The target was an HTH domain-containing protein from Fulvivirga.

Target sequence: MIIGRLLQLEDLIAEKSTGPLEELAEKMEMSIELTKAYIESLEELRDCKIDYSPEYSSFVFKTPC

Starting antibody Fv, numbered sequentially along each chain: VH: QVQLQQSGPRLVRPSQTLSLTCAISGDSVSSSSSQWSWIRQSPSRGLEWLGRTFYYYGWHNYYAVSVKSRITVNPDTSRNQFTLQLNSVTPEDTALYYCARGYSGGPGEPDEYYWGQGTLVTVSS VL: QSALTQPASVSGSPGQSITISCTGTSSDFKNVDLASWYQQHPDKAPKVLLYDTSKRPSGVSSRFSGSKSGNTASLTISGLQAEDQADYHCSSIVNLKQEVFGGGTKLTVL

The predicted pose of the binder on its target:
Amino acid sequence: MIIGRLLQLEDLIAEKSTGPLEELAEKMEMSIELTKAYIESLEELRDCKIDYSPEYSSFVFKTPC
Amino acid sequence: QVQLQQSGPRLVRPSQTLSLTCAISGDSVSSSSSQWSWIRQSPSRGLEWLGRTFYYYGWHNYYAVSVKSRITVNPDTSRNQFTLQLNSVTPEDTALYYCARGYSGGPGEPDEYYWGQGTLVTVSS
Amino acid sequence: QSALTQPASVSGSPGQSITISCTGTSSDFKNVDLASWYQQHPDKAPKVLLYDTSKRPSGVSSRFSGSKSGNTASLTISGLQAEDQADYHCSSIVNLKQEVFGGGTKLTVL
Repeated sequence: MIIGRLLQLEDLIAEKSTGPLEELAEKMEMSIELTKAYIESLEELRDCKIDYSPEYSSFVFKTPC
Repeated sequence: QVQLQQSGPRLVRPSQTLSLTCAISGDSVSSSSSQWSWIRQSPSRGLEWLGRTFYYYGWHNYYAVSVKSRITVNPDTSRNQFTLQLNSVTPEDTALYYCARGYSGGPGEPDEYYWGQGTLVTVSS
Repeated sequence: QSALTQPASVSGSPGQSITISCTGTSSDFKNVDLASWYQQHPDKAPKVLLYDTSKRPSGVSSRFSGSKSGNTASLTISGLQAEDQADYHCSSIVNLKQEVFGGGTKLTVL
């Protein structure tokens, strides 16, 4: 369900443990396309930015949320 | 244990507004681990998702394209319930209406799902 | 027209396995992602059997299993029992904002 997937994604980003997009999609057991949609939705719902950080090998919150 | 109690009129005249209430016990309508939905079932269209509301850094609502211009789903934290309003009804809105809860248990835990008992609403003159 | 196609009916004998398919039918629905499955006995509310393609809520028998291949989700019922005679519905999300149901499948246990 949506809320459970949002919570899962939020936790992985906050922990800096998503990996790159393909790895994140695998962790979430979703298509890459749906995983992108969830990232975009999380940005909308929290009114913040999420970018991939090569340093952390993870998506990270770029602004205070 | 979570329970959903549906209430509302069973007969509505064409062009009026259909209004249904789903009262919640054992959870909060504002729980950020829960989402709340309205679904209807008719012989001609089967099961049809109507809309969803949930609290996650504010209130969010999503509505089925087929009813988007006529539907409102309202959470009410003071009464711990959520409502369905469907405007300008026709006989084709005659259906068994369900409210439903989805709950996320967190990482490694199964999700939980509960459906209300259903309310048969007839739209007729 | 439903965006998800299910067979109208299937049948099986006690102890057999049966599979019910759920296939996306529109170009806007290129994948059946995170399918859910519902069992509905006559005059009862639907009960969730599976969510997220293959996961079971607490209390659902492991005789119910789910899988996905391409644009088709499948529900498999093993060790078929008389009480499994019911209607079965699939659903899927279309992005995060829309949810669609299949037309339903009537399972008869002979």

All structures and binding outcomes here are computed predictions, untested by experiment.

The first design changed heavy-chain serine 34 to leucine and tyrosine 56 to glutamate. The serine grazed target Ile3, while the tyrosine lay against target Leu6, Glu10, Leu42, Leu45 and Arg46. Predicted engagement with the target faded. Glu56 formed a salt bridge with target Arg46 and touched Leu7, but heavy-chain Leu34 found no steady partner. A charge was probably a poor substitute for a ring among leucines, though neither replacement was tested alone.

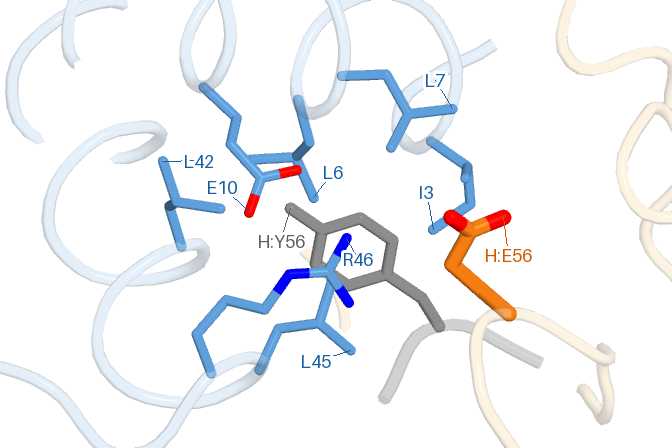
Heavy-chain tyrosine 56 (gray) to glutamate (orange), with target residues including Leu6, Leu45 and Arg46 in blue. The close-ups each come from a single predicted structure, whose polar contacts are dashed; the discussion ignores those that don't recur across predictions.

Changing heavy-chain glycine 102 to tyrosine enlarged a residue that only brushed target Met1. The variant was thought to bind about as well as the parent sequence, still the starting antibody. The ring settled against Met1, but heavy-chain Gln35 and Asp111 lost contacts, perhaps cancelling the gain.

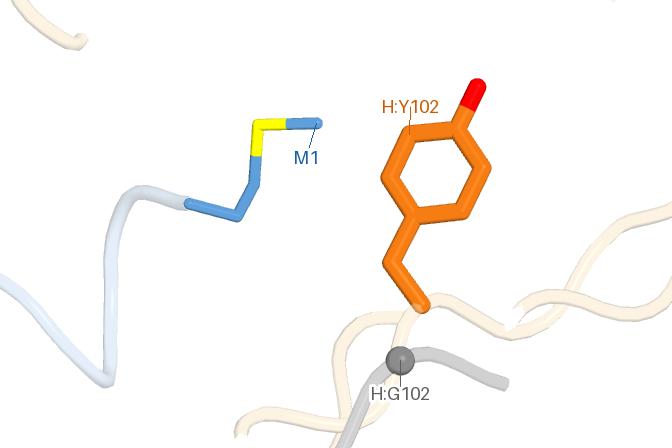
Heavy-chain glycine 102 to tyrosine, beside target Met1.

Heavy-chain tyrosine 57 to phenylalanine altered a residue that both leaned on and hydrogen-bonded to target Arg46. The replacement was predicted to be neutral for binding. The ring contact survived without the hydroxyl, suggesting that the hydrogen bond was dispensable.

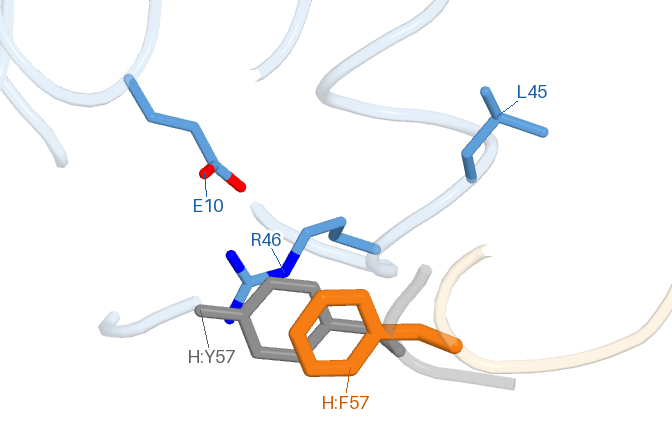
Heavy-chain tyrosine 57 to phenylalanine, with target Glu10, Leu45 and Arg46.

Heavy-chain aspartate 111 to arginine reversed a charge resting against target Met1. Modelled engagement held steady. Arginine hardly reached Met1, so the original contact probably contributed little.

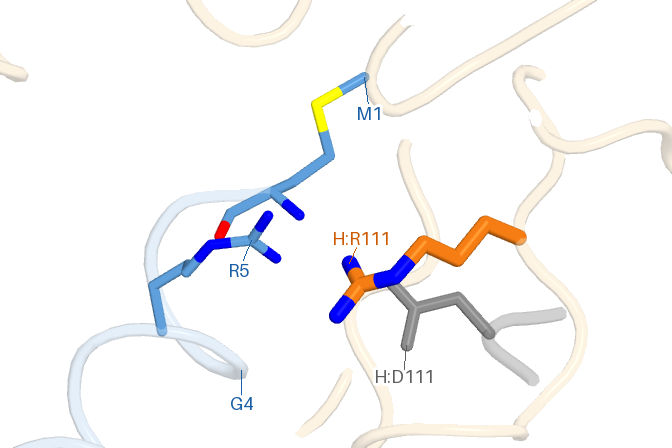
Heavy-chain aspartate 111 to arginine, near target Met1, Gly4 and Arg5.

The next design paired heavy-chain tyrosine 56 to valine, at the target's leucine-rich patch, with heavy-chain aspartate 111 to phenylalanine, against target Met1. This was thought to leave the antibody less able to bind. Phe111 kept the Met1 contact, but Val56 merely skimmed target Ile3 and Leu45. Although hydrophobic, valine was probably too short to cover the patch.

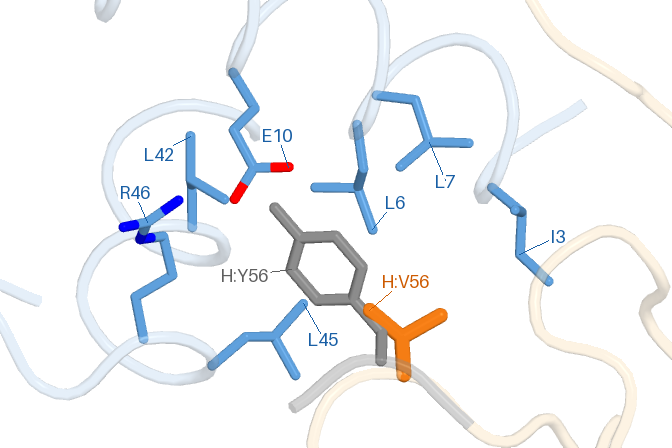
Heavy-chain tyrosine 56 to valine, with target Leu6, Glu10, Leu42, Leu45 and Arg46.

Light-chain aspartate 33 to histidine and aspartate 52 to valine came together. Asp33 had hydrogen-bonded to target Ser31 and touched target Leu34, while Asp52 had formed a salt bridge with target Arg5. The pair was computed to be unfavorable for binding. His33 still met target Leu34 and Val52 lay against Arg5, but both polar interactions were gone. Either loss could have been responsible.

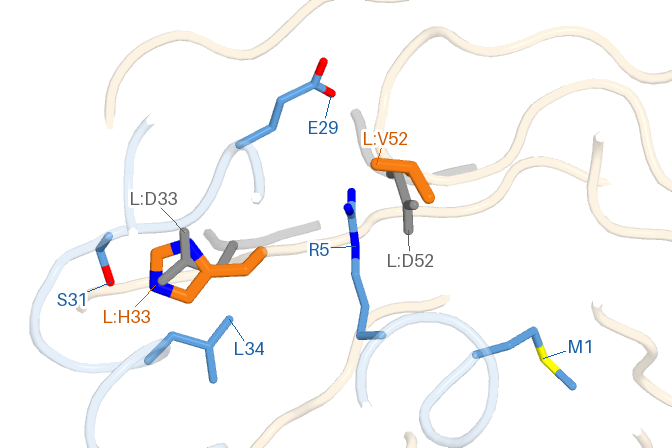
Light-chain aspartate 33 to histidine and aspartate 52 to valine, with target Arg5, Ser31 and Leu34.

Another design changed heavy-chain serine 32 to arginine and glutamine 35 to arginine. The serine grazed target Ile3 and Leu7; the glutamine touched target Met1 and hydrogen-bonded to the Ile2 backbone. Predicted engagement weakened. Arg32 gained a salt bridge with target Glu10, while Arg35 contacted target Met1 and Ile3 without the backbone bond. A bulky positive group may have been poorly suited to the target's amino terminus, though Arg32 could also have contributed.

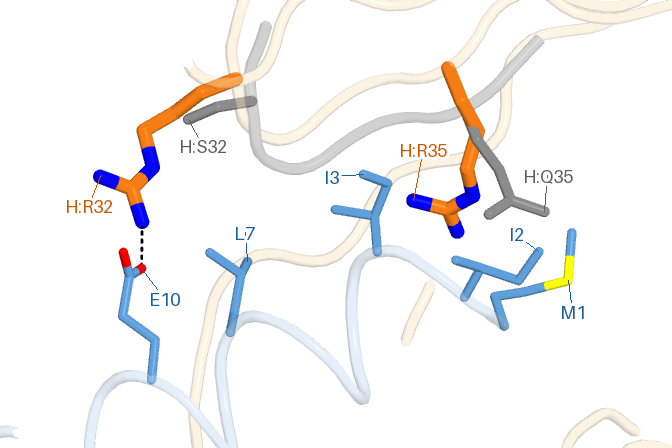
Heavy-chain glutamine 35 to arginine and serine 32 to arginine, with target Met1, Ile2, Ile3 and Glu10.

Heavy-chain serine 34 to leucine returned alongside heavy-chain glutamine 35 to isoleucine, both at positions bordering the target's first three residues. The variant was expected to be just as able to bind. Heavy-chain Leu34 stayed peripheral, and Ile35 nestled against target Ile2 and Ile3. Hydrophobic packing apparently served as well as glutamine's contacts.

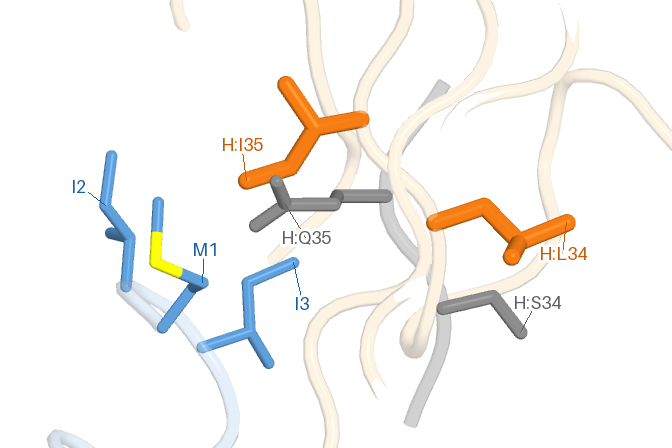
Heavy-chain glutamine 35 to isoleucine and serine 34 to leucine, with target Met1, Ile2 and Ile3.

Heavy-chain glycine 102 to isoleucine and tyrosine 113 to leucine changed two neighbors of target Met1, which the glycine had brushed and the tyrosine had pressed against. Together they were predicted to be neutral. Both new side chains contacted Met1, as did light-chain Tyr51, while heavy-chain Gln35 lost its backbone bond. Extra packing around this methionine seemed to offer little.

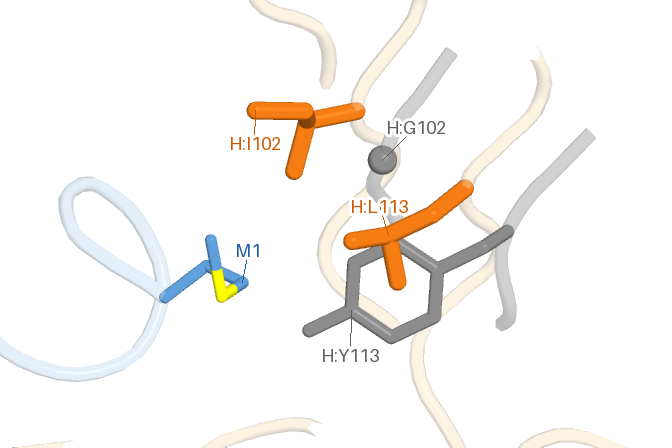
Heavy-chain tyrosine 113 to leucine and glycine 102 to isoleucine, around target Met1.

Heavy-chain aspartate 111 to phenylalanine then appeared alone, again at a contact with target Met1. Computed engagement stayed about level. The ring retained that contact, and heavy-chain Pro107 reached target Gln8. This tolerance pointed to heavy-chain Val56 as the likely liability in the earlier pairing.

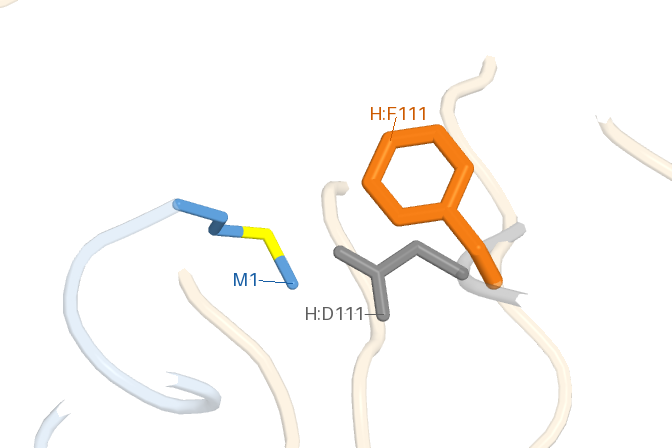
Heavy-chain aspartate 111 to phenylalanine, beside target Met1.

Heavy-chain tyrosine 55 to histidine replaced a ring in glancing contact with target Ile3. The design was thought to bind much as before. Histidine made no lasting target contact, consistent with a position at the margin of the interface.

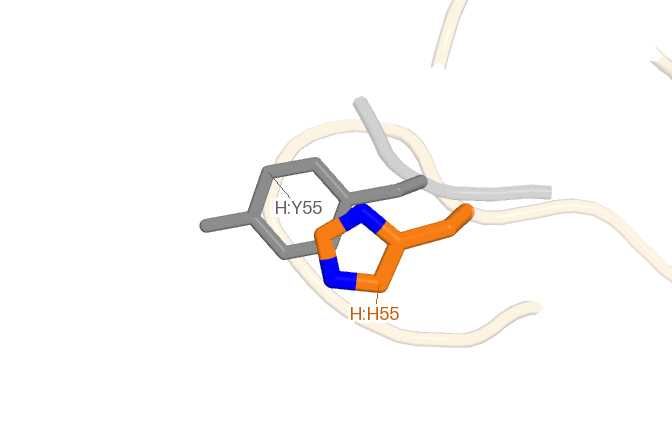
Heavy-chain tyrosine 55 to histidine, with no target residue close enough to show.

Heavy-chain serine 33 to arginine lengthened another residue that scarcely reached target Ile3. The replacement was predicted to be favorable for binding, and this design became the parent sequence. Arg33 lay against target Leu7 and heavy-chain Phe54 gained contact with target Leu45, although heavy-chain Gln35 lost its backbone bond. With no new salt bridge, the benefit plausibly came from arginine's reach and the added packing.

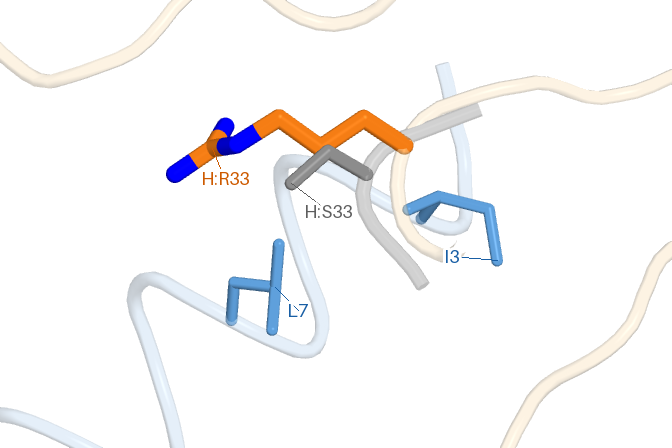
Heavy-chain serine 33 to arginine, with target Ile3 and Leu7.

On that background came heavy-chain arginine 52 to alanine and glycine 102 to tyrosine, at positions lightly touching target Ile2 and Met1, respectively. Predicted engagement remained steady. Ala52 fell out of contact, while Tyr102 spread across target Met1, Ile3 and Gly4. Losses elsewhere, including the salt bridge from light-chain Lys55 to target Glu29, may have offset the added packing.

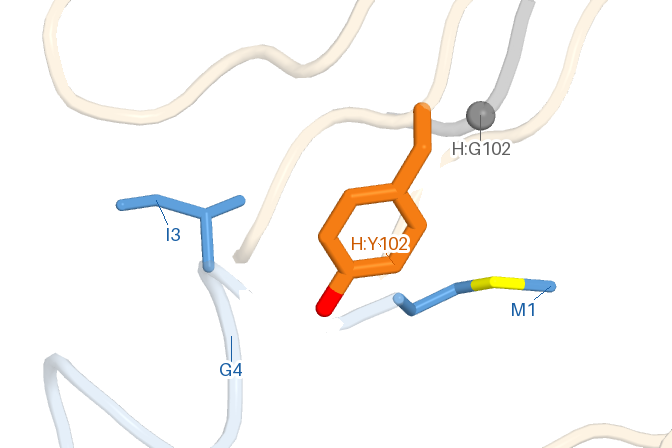
Heavy-chain glycine 102 to tyrosine, with target Met1, Ile3 and Gly4.

Heavy-chain glutamine 35 to glutamate was combined with light-chain leucine 96 to proline. In the parent sequence, the glutamine touched target Met1, and the leucine met target Ile2, Leu34, Ala37 and Tyr38. The variant was thought to be better able to bind, and both replacements were carried forward. Glu35 hydrogen-bonded to the backbone of target Ile2 and Ile3, Pro96 fitted against target Ala37, Tyr38 and Ser41, and heavy-chain Ser104 gained a bond to the target's Gly4 backbone. A carboxylate can accept bonds from neighboring backbone NH groups, and proline may have stiffened its loop, but their contributions could not be separated.

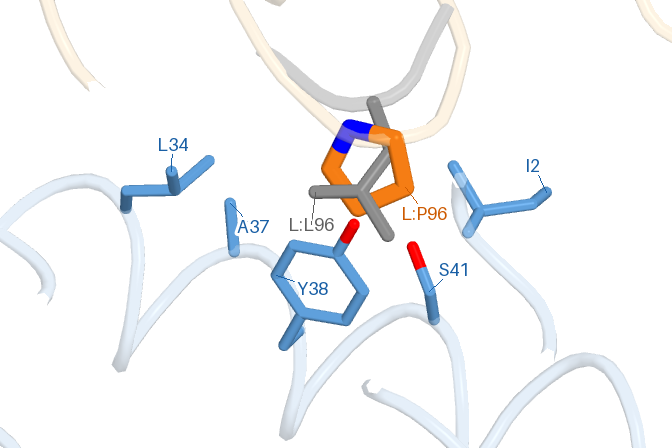
Light-chain leucine 96 to proline, with target Ile2, Leu34, Ala37, Tyr38 and Ser41.

Heavy-chain serine 32 to glycine removed a side chain that skimmed target Ile3. Against the updated parent sequence, it was computed to be neutral. Glycine only grazed target Ile3 and Leu7, so there was probably little to lose.

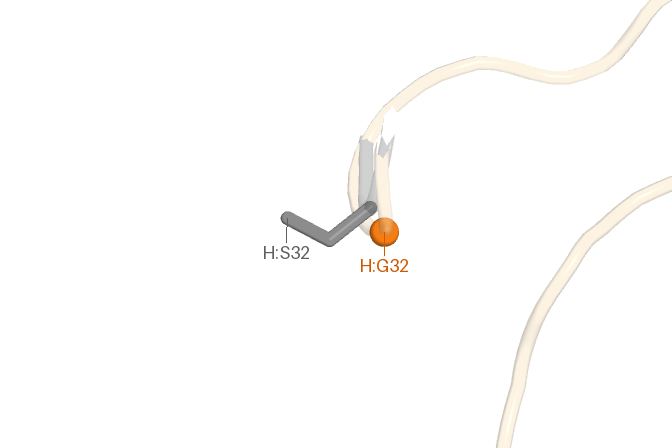
Heavy-chain serine 32 to glycine, with no target residue near enough to draw.

Heavy-chain glutamate 112 to isoleucine accompanied light-chain asparagine 95 to serine. The glutamate had brushed target Met1, and the asparagine target Leu34 and Ala37. Modelled engagement was essentially unchanged. Both new residues stayed on the fringe, and contacts gained and lost elsewhere appeared to balance.

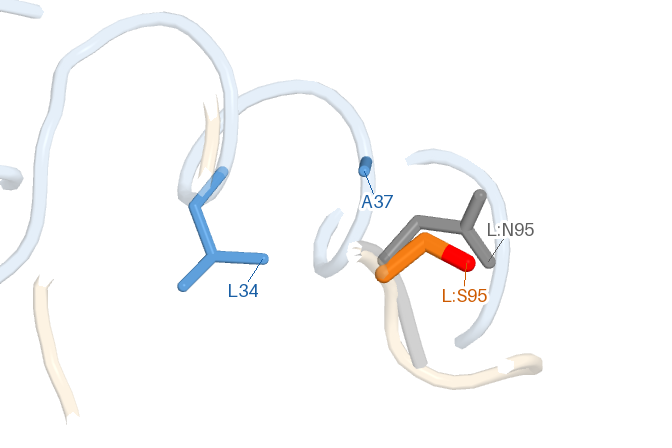
Light-chain asparagine 95 to serine, near target Leu34 and Ala37.

Heavy-chain phenylalanine 54 to histidine was paired with light-chain proline 96 to asparagine. The phenylalanine had rested on target Ile2, Ile3 and Leu45, and the proline on target Ala37, Tyr38 and Ser41. This was predicted to leave the antibody far less able to bind. His54 made only faint contacts, whereas Asn96 hydrogen-bonded to target Ser41 and the Ala37 backbone. Heavy-chain Tyr57 also lost its hold on target Glu10. The new polar bonds probably could not repay the lost hydrophobic packing, though either replacement might have driven the drop.

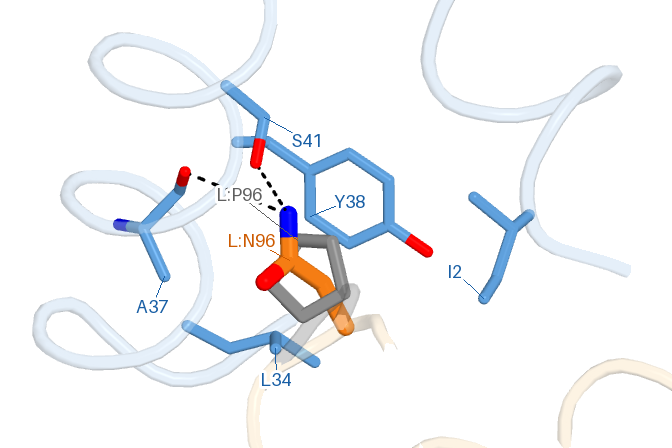
Light-chain proline 96 to asparagine, with target Ala37, Tyr38 and Ser41.

The best design overall carried heavy-chain serine 33 to arginine, heavy-chain glutamine 35 to glutamate and light-chain leucine 96 to proline. Its interface was modelled with confidence, and it was predicted to bind far better than the starting antibody.

Final sequence: VH: QVQLQQSGPRLVRPSQTLSLTCAISGDSVSSSRSEWSWIRQSPSRGLEWLGRTFYYYGWHNYYAVSVKSRITVNPDTSRNQFTLQLNSVTPEDTALYYCARGYSGGPGEPDEYYWGQGTLVTVSS VL: QSALTQPASVSGSPGQSITISCTGTSSDFKNVDLASWYQQHPDKAPKVLLYDTSKRPSGVSSRFSGSKSGNTASLTISGLQAEDQADYHCSSIVNPKQEVFGGGTKLTVL

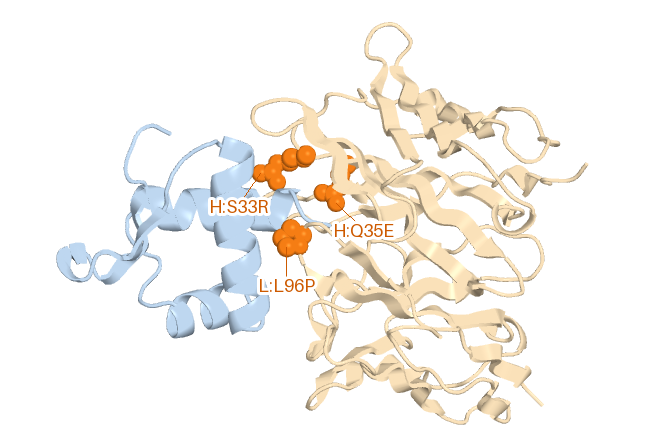
The final complex, with the target in pale blue, the antibody in pale orange and the side chains that differ from the start as orange spheres.

Against this target, the predictions favored large aromatic side chains at heavy-chain positions 54 and 56, covering target Ile2, Ile3 and the neighboring leucines. At heavy-chain position 57, either tyrosine or phenylalanine served against target Arg46. They also favored a long arginine at heavy-chain position 33, and the combination of heavy-chain Glu35 on the target's amino-terminal backbone with light-chain Pro96 against the helix bearing target Ala37 and Tyr38. Light-chain Asp33 and Asp52 appeared worth keeping as polar partners for target Ser31 and Arg5.

Added bulk around target Met1 brought no predicted gain. The designs to avoid, on this evidence, put a small or charged residue at heavy-chain position 56, placed arginines at both heavy-chain positions 32 and 35, removed both of those light-chain aspartates, or made heavy-chain position 54 and light-chain position 96 polar together.